An aspartate on one helix of the target, a bacterial EthD domain-containing protein, stood out in this site: the starting nanobody (VHH) reached it from both CDR1 and CDR3. Every structure and binding effect here was computed, so treat them as plausible predictions rather than measurements.

Target sequence: MSIKTILGYDIVPGVSEEEYEAWLFDVHAPDLLANPHLDKIVFNKVLRPVTQASGGTADVPEGLTFYRIAEMYYADEEAYQRYLAWFDENPLPKDRGPGGRTAFRFYLVTESTTVTR

Starting nanobody: QVQLQESGGGLVQAGGSLRLSCTTSGFKTSGYVISWFRQAPGEEREFVGAIDGDDGSTYYADSVKGRFTISRDNAKNTFYLQMNSLKTEDTAVYYCAAGFNWLDGYDLPFAYRYWGQGTQVTVSS

Here is the predicted structure of the unmutated complex.
Amino acid sequence: MSIKTILGYDIVPGVSEEEYEAWLFDVHAPDLLANPHLDKIVFNKVLRPVTQASGGTADVPEGLTFYRIAEMYYADEEAYQRYLAWFDENPLPKDRGPGGRTAFRFYLVTESTTVTR
Amino acid sequence: QVQLQESGGGLVQAGGSLRLSCTTSGFKTSGYVISWFRQAPGEEREFVGAIDGDDGSTYYADSVKGRFTISRDNAKNTFYLQMNSLKTEDTAVYYCAAGFNWLDGYDLPFAYRYWGQGTQVTVSS
Repeated sequence: MSIKTILGYDIVPGVSEEEYEAWLFDVHAPDLLANPHLDKIVFNKVLRPVTQASGGTADVPEGLTFYRIAEMYYADEEAYQRYLAWFDENPLPKDRGPGGRTAFRFYLVTESTTVTR
Repeated sequence: QVQLQESGGGLVQAGGSLRLSCTTSGFKTSGYVISWFRQAPGEEREFVGAIDGDDGSTYYADSVKGRFTISRDNAKNTFYLQMNSLKTEDTAVYYCAAGFNWLDGYDLPFAYRYWGQGTQVTVSS
């Protein structure tokens, strides 16, 4: 079964959006994609939260506001485990990683089931 | 194979001291942060403190600052949590954990791939 990790994050205070986006797309995403077990990353900039199916935004809980939600795709559970093991053997330099830039809010490992027409 | 094993837990009176050990095997500590978490019954795991395996920087939860100290002994592949001025609210199972130091979020359980089995600390009044 396909595995997708889903994570939400904010930019650490004191880091501009311009600096963060340059680092994210020019440095961090390429570093992650060097891992052969990661198939794809999708970065979703959150436009607005909604509180119900009608699309209302009143009384949005603070826990639903994020700068981005990222999705990382793996072929299956074995690929996800090999992805982790690859970074055990190939750690990123600390100054190239998300430390001091990204404030993670949540990180979920999910199993995907797709329904189409 | 990476393994973490806690030891040193036990029963201690309030105001006392205890030193926990986390023995590591199967990995070099460069590139990792080693942390301590604790969990009381019915509660979520709570961050206690962390040490960066590269530069030795330490971080502590506000609730333990000034009372707890993390250190390491490279010759023994062991990290320590020195707990002083213990209070009854420090009663918990204490876990050591290891995760990549290039990720932020050292105070969040999801940042940690490897966990020990835990050691019980009980502080009596």

That aspartate was target D88. Numbering is sequential along each chain and follows no antibody scheme, and all mutations were in the binder.

### Design 1: D55L, L103I, F110Y

In the starting binder, D55 in CDR2 formed a salt bridge with target K94. In CDR3, L103 lay against target P98, and F110 against the target's strand residues F104, F106 and Y107. The predicted effect of the three mutations was weaker binding, so the start remained the working design. The variant had no reliable pose, and no single mutation could be blamed.

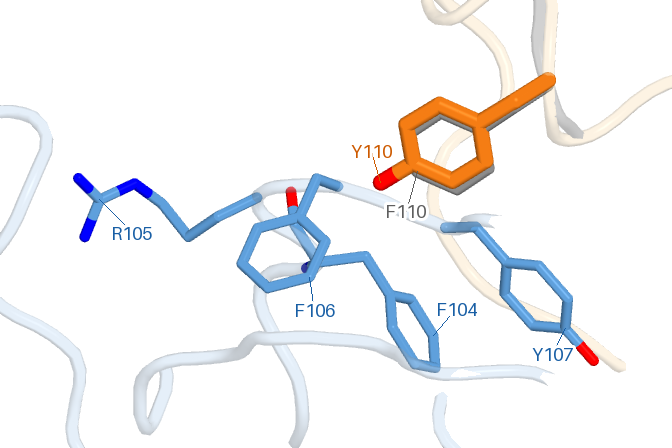
F110Y laid onto the earlier pose, with the old side chain gray, the new one orange and target F104, R105, F106 and Y107 blue. In every panel, a dashed line is a polar contact in that particular model; the text goes by what most predictions agree on, which may be fewer bonds.

### Design 2: F100Q, R113Q

In CDR3, F100 rested on target F87 and D88, while R113 lay against target L84, hydrogen-bonded to its backbone and formed a salt bridge with D88. The variant was expected to bind on par with the working design, and was not kept.

Q100 hydrogen-bonded to the backbone of target F87, and Q113 to target D88. Binder N101 reached target K94, while binder Y32 lost its bond to D88. The new contacts may have roughly repaid the lost ones.

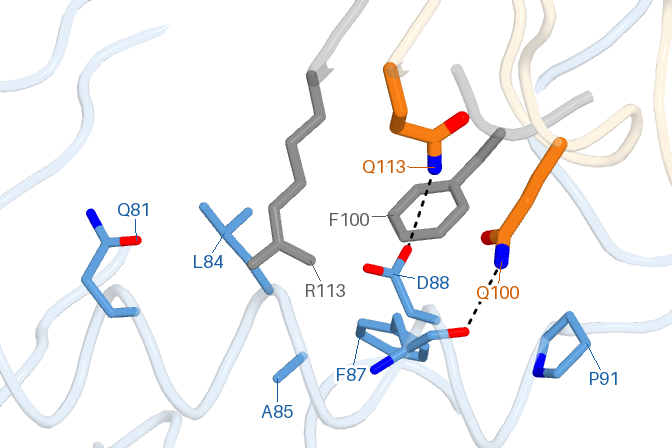
F100Q and R113Q beside target L84, F87 and D88.

### Design 3: D104F, R113N

Binder D104 in CDR3 touched target G99 and hydrogen-bonded to the backbone of G100, and binder R113 held target L84 and D88. One would expect this variant to bind more weakly than the working design, which stayed. No dependable pose emerged. Phenylalanine cannot make aspartate's side-chain hydrogen bonds, and asparagine lacks arginine's reach and charge, so either could have contributed.

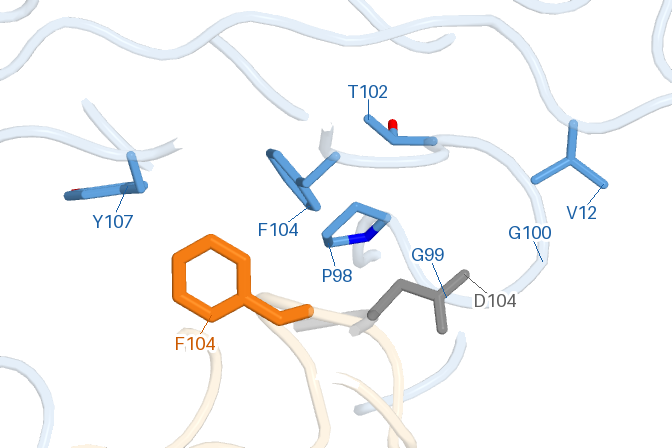
D104F near target P98, G99 and G100.

### Design 4: Y32L, L108Y, R113G

Y32 in CDR1 hydrogen-bonded to target D88, L108 in CDR3 only grazed target F104, and R113 spanned target L84 and D88. Under these mutations, the interface was predicted to become far weaker, and they were dropped. The binder could not be placed confidently, but removing polar partners of D88 from both loops was a plausible cause.

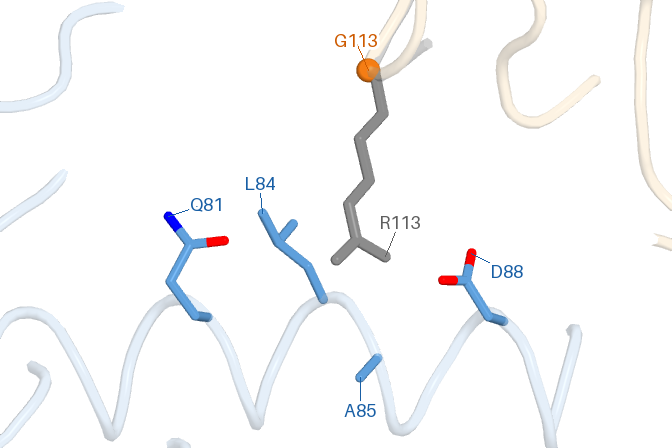
R113G laid onto the earlier pose, beside target Q81, L84, A85 and D88.

### Design 5: Y114H

Y114, at the end of CDR3, hydrogen-bonded to target D88. Bearing histidine there, the binder was modelled to bind with about the same strength, and tyrosine stayed.

H114 kept the bond to D88, suggesting that either polar ring could do the job. Binder D55 lost its salt bridge to target K94, and binder F110 its contact with target Y107, at no evident cost.

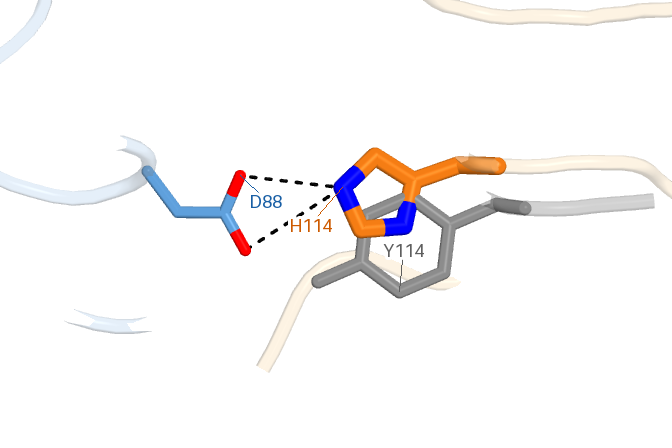
Y114H next to target D88.

### Design 6: R113S

This mutation alone replaced the arginine that engaged target L84 and D88. Its predicted effect was weaker binding, so arginine stayed. There was no trustworthy pose, but the isolated change indicated that R113 contributed in this background. Serine was probably too short to cover L84 or replace the salt bridge.

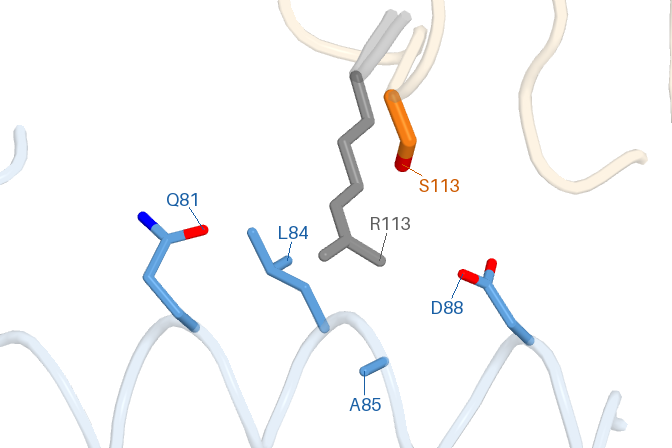
R113S with target Q81, L84, A85 and D88.

### Design 7: R113K, Y114W

Both original CDR3 residues contacted target D88, and R113 also held target L84. The variant was predicted to show weaker binding than the working design and was set aside. Its pose was uncertain. Keeping a positive charge and an aromatic ring was apparently not enough, though the effects of lysine and the bulkier tryptophan could not be separated.

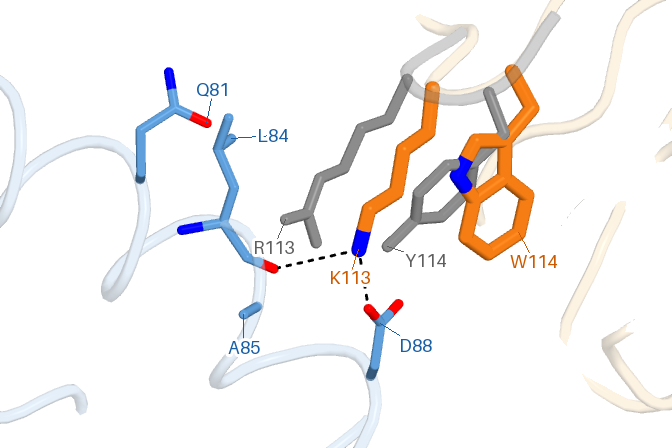
R113K and Y114W near target L84, A85 and D88.

### Design 8: W102Y, R113H

W102 in CDR3 nestled against target F87, P91 and L92, where helix gives way to loop, and R113 met target L84 and D88. One would expect this variant to bind more weakly, and the working design was unchanged. Both replacements were smaller than the originals, but without a reliable pose there were no contacts to explain the result.

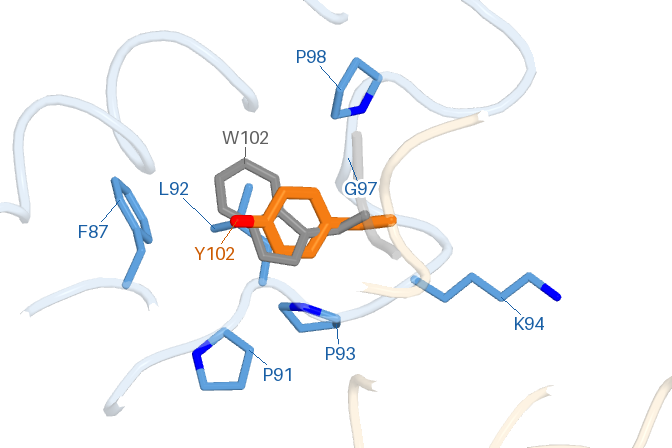
W102Y among target F87, P91, L92, K94 and P98.

### Design 9: L103F, R113H

Binder L103 touched target P98, while R113 made its usual contacts with target L84 and D88. Under this pair, the interface was predicted to become stronger, and the variant became the working design.

F103 reached target F104 and Y107. H113 still lay against target L84 but lacked arginine's polar bonds. Binder F100 shifted from target D88 to L84, and binder Y32 and N101 settled against target D88 and K94, respectively. Since R113H also appeared in design 8, the new aromatic packing at 103 was the more tempting explanation, although L103F was never tested alone.

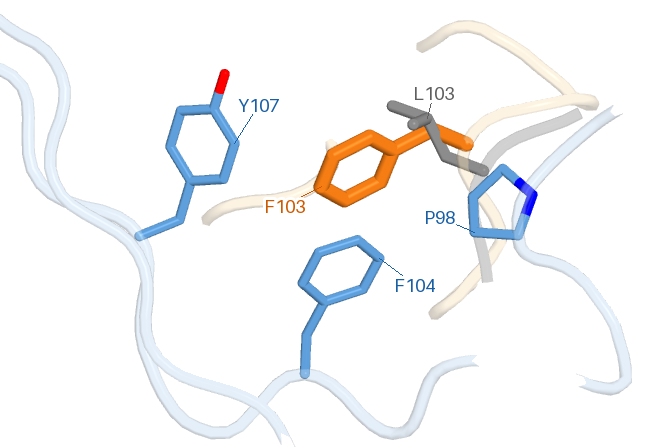
L103F beside target P98, F104 and Y107.

### Design 10: F27H, F100R, A111L

F27 in CDR1 only brushed target D88. In CDR3, F100 covered target L84 and F87, and A111 had no consistent contact. Bearing these substitutions, the binder was computed to bind more strongly, and all three were carried forward.

H27 made no lasting contact. R100 lay against target F87, hydrogen-bonded to the backbone of L84 and paired with the charge of D88. L111 reached target F104, binder W102 gained a backbone hydrogen bond with target G99, and binder F103 traded target Y107 for P98. Either the added hydrophobic cover or the new polar bonds could have helped.

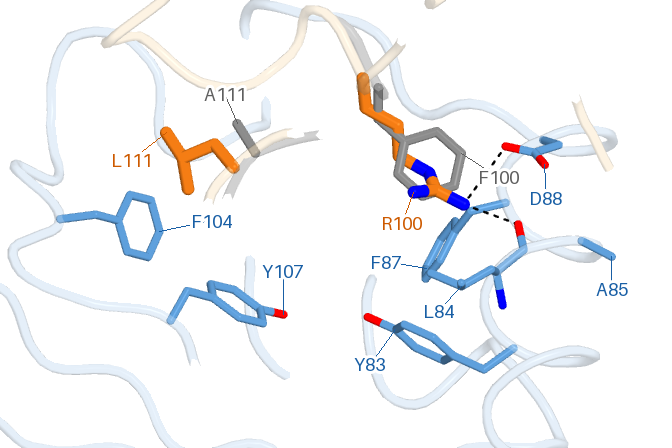
F100R and A111L with target L84, F87, D88, F104 and Y107.

### Design 11: H27F, Y32N

In CDR1, H27 had no regular target partner, while Y32 both leaned on target D88 and hydrogen-bonded to it. The variant was expected to show stronger binding, and it became the working design.

The restored F27 and the new N32 only skimmed D88, while binder L111 gained contact with target Y107. The local contacts did not explain the gain, though a smaller residue at 32 may have let CDR3 sit better.

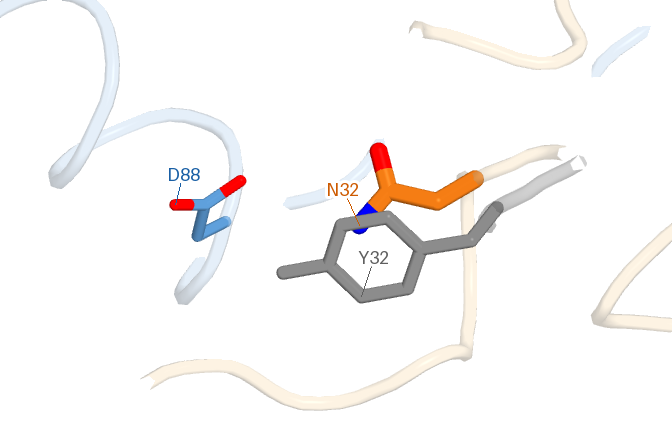
Y32N beside target D88.

### Design 12: W102N, F103D, L111M

In CDR3, W102 touched target F87, L92 and P98, F103 touched target P98 and F104, and L111 touched target F104 and Y107. One would expect this variant to bind far more weakly than the working design, and it was dropped.

N102 kept target P98 and the backbone bond to G99 but lost F87 and L92. D103 left its hydrophobic partners for a salt bridge with target K94, and M111 retained only target F104. The new charge pair probably could not make up for so much lost nonpolar packing.

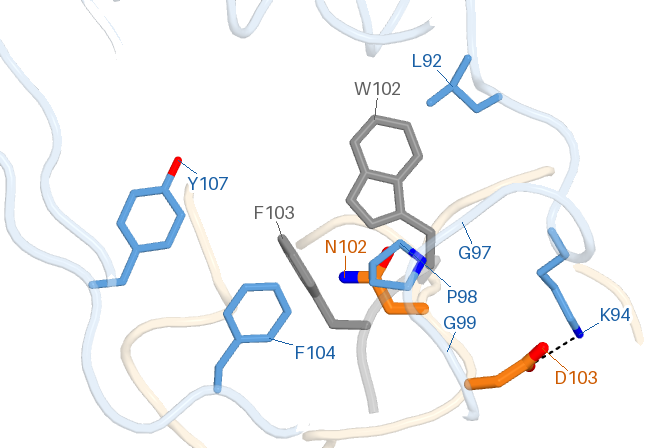
W102N and F103D with target L92, K94, P98, G99 and F104.

### Design 13: R100F

Binder R100 touched target F87, bonded to the backbone of L84 and formed a salt bridge with D88. The predicted effect of restoring phenylalanine was stronger binding, and this became the working design.

F100 covered target L84 and F87, binder N32 gained a hydrogen bond to target D88, and binder W102 reached target L32. A nonpolar ring probably suited this patch better than arginine, which is costly to strip of water. In hindsight, design 10 may have improved despite F100R.

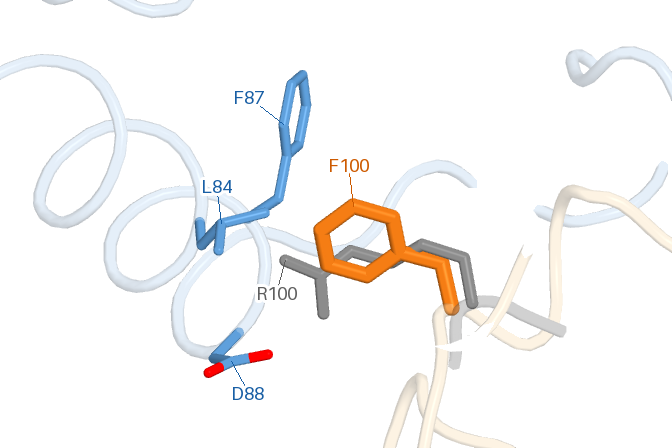
R100F against target L84, F87 and D88.

### Design 14: G31I, D104G

G31 in CDR1 made only glancing contact with target P91, and D104 in CDR3 held the target loop at G99 and G100. Under these mutations, the interface was predicted to become far weaker, and neither was kept. No convincing pose was found. Glycine may have loosened CDR3 while removing its hydrogen bond to G100, or isoleucine may have crowded CDR1.

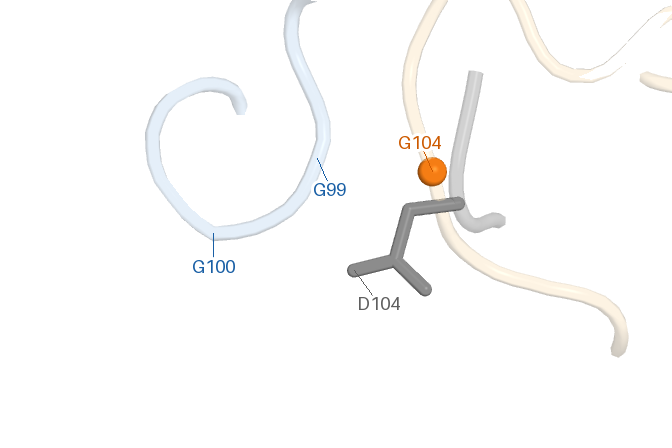
D104G laid onto the earlier pose, beside target G99 and G100.

### Design 15: W102Y

Binder W102 now contacted target L32, F87, P91, L92, K94 and P98. Bearing tyrosine instead, the binder was expected to bind about as strongly, and tryptophan stayed.

Y102 kept target L92 and P98 and made a backbone hydrogen bond with G99, while binder D55 lost its salt bridge to target K94. A smaller aromatic ring seemed sufficient here. Design 8 had tested it in a different background and together with R113H.

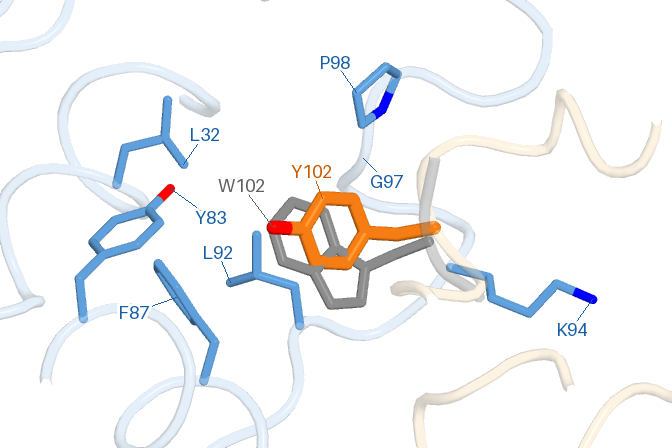
W102Y among target L32, F87, L92, K94 and P98.

### Design 16: F100Q, N101R, D104G

Along CDR3, F100 lay on target L84 and F87, N101 touched target K94, and D104 engaged target G99 and G100. The variant was predicted to bind far more weakly, leaving the working design in place.

With no reliable pose, the cause was uncertain. D104G was shared with design 14, which made it a suspect, but R101 could also have repelled target K94, and glutamine removed the ring at 100.

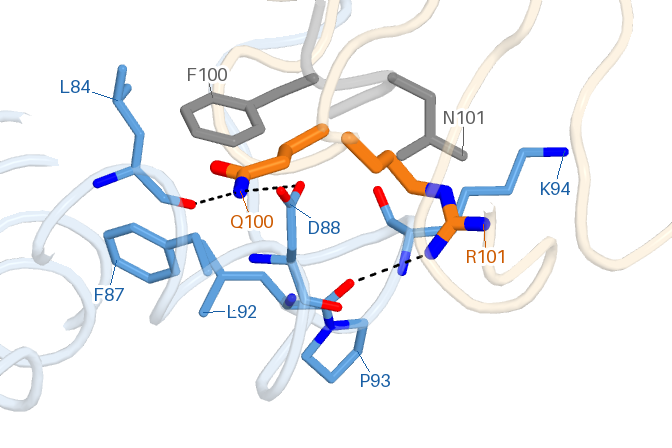
F100Q and N101R near target L84, F87, D88 and K94.

### What the predictions favored

The best overall was design 13, predicted to bind far better than the start and with a confidently modelled interface. Its net mutations were Y32N, L103F, A111L and R113H.

Final sequence: QVQLQESGGGLVQAGGSLRLSCTTSGFKTSGNVISWFRQAPGEEREFVGAIDGDDGSTYYADSVKGRFTISRDNAKNTFYLQMNSLKTEDTAVYYCAAGFNWFDGYDLPFLYHYWGQGTQVTVSS

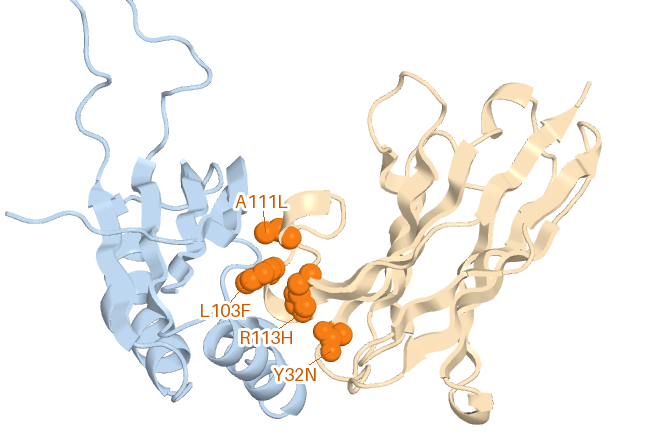
The whole final complex, with the target pale blue, the binder pale orange and the side chains that differ from the start as orange spheres.

The predictions favored a largely hydrophobic CDR3 spanning the target's helix, loop and strand. On the helix, binder F100 covered target L84 and F87 and was preferred to arginine. Binder position 102 took tryptophan or tyrosine against target L92 and P98, and binder F103, F110 and L111 gathered around target F104 and Y107.

Around that core, they favored polar partners: binder D104 for the backbone of target G100, and N32 plus tyrosine or histidine at 114 for target D88. Histidine at binder position 113 served against target L84 when F103 was present. Binder D52 and D55 paired with target K94, and binder K28 with target E89, although the D55 bridge seemed dispensable.

The predictions disfavored shrinking binder position 113 to serine and swapping the aromatics at 102 and 103 for small polar residues. Every design that replaced binder D104 also fared worse, though each carried other mutations. Above all, they argued against giving up hydrophobic packing to gain a salt bridge.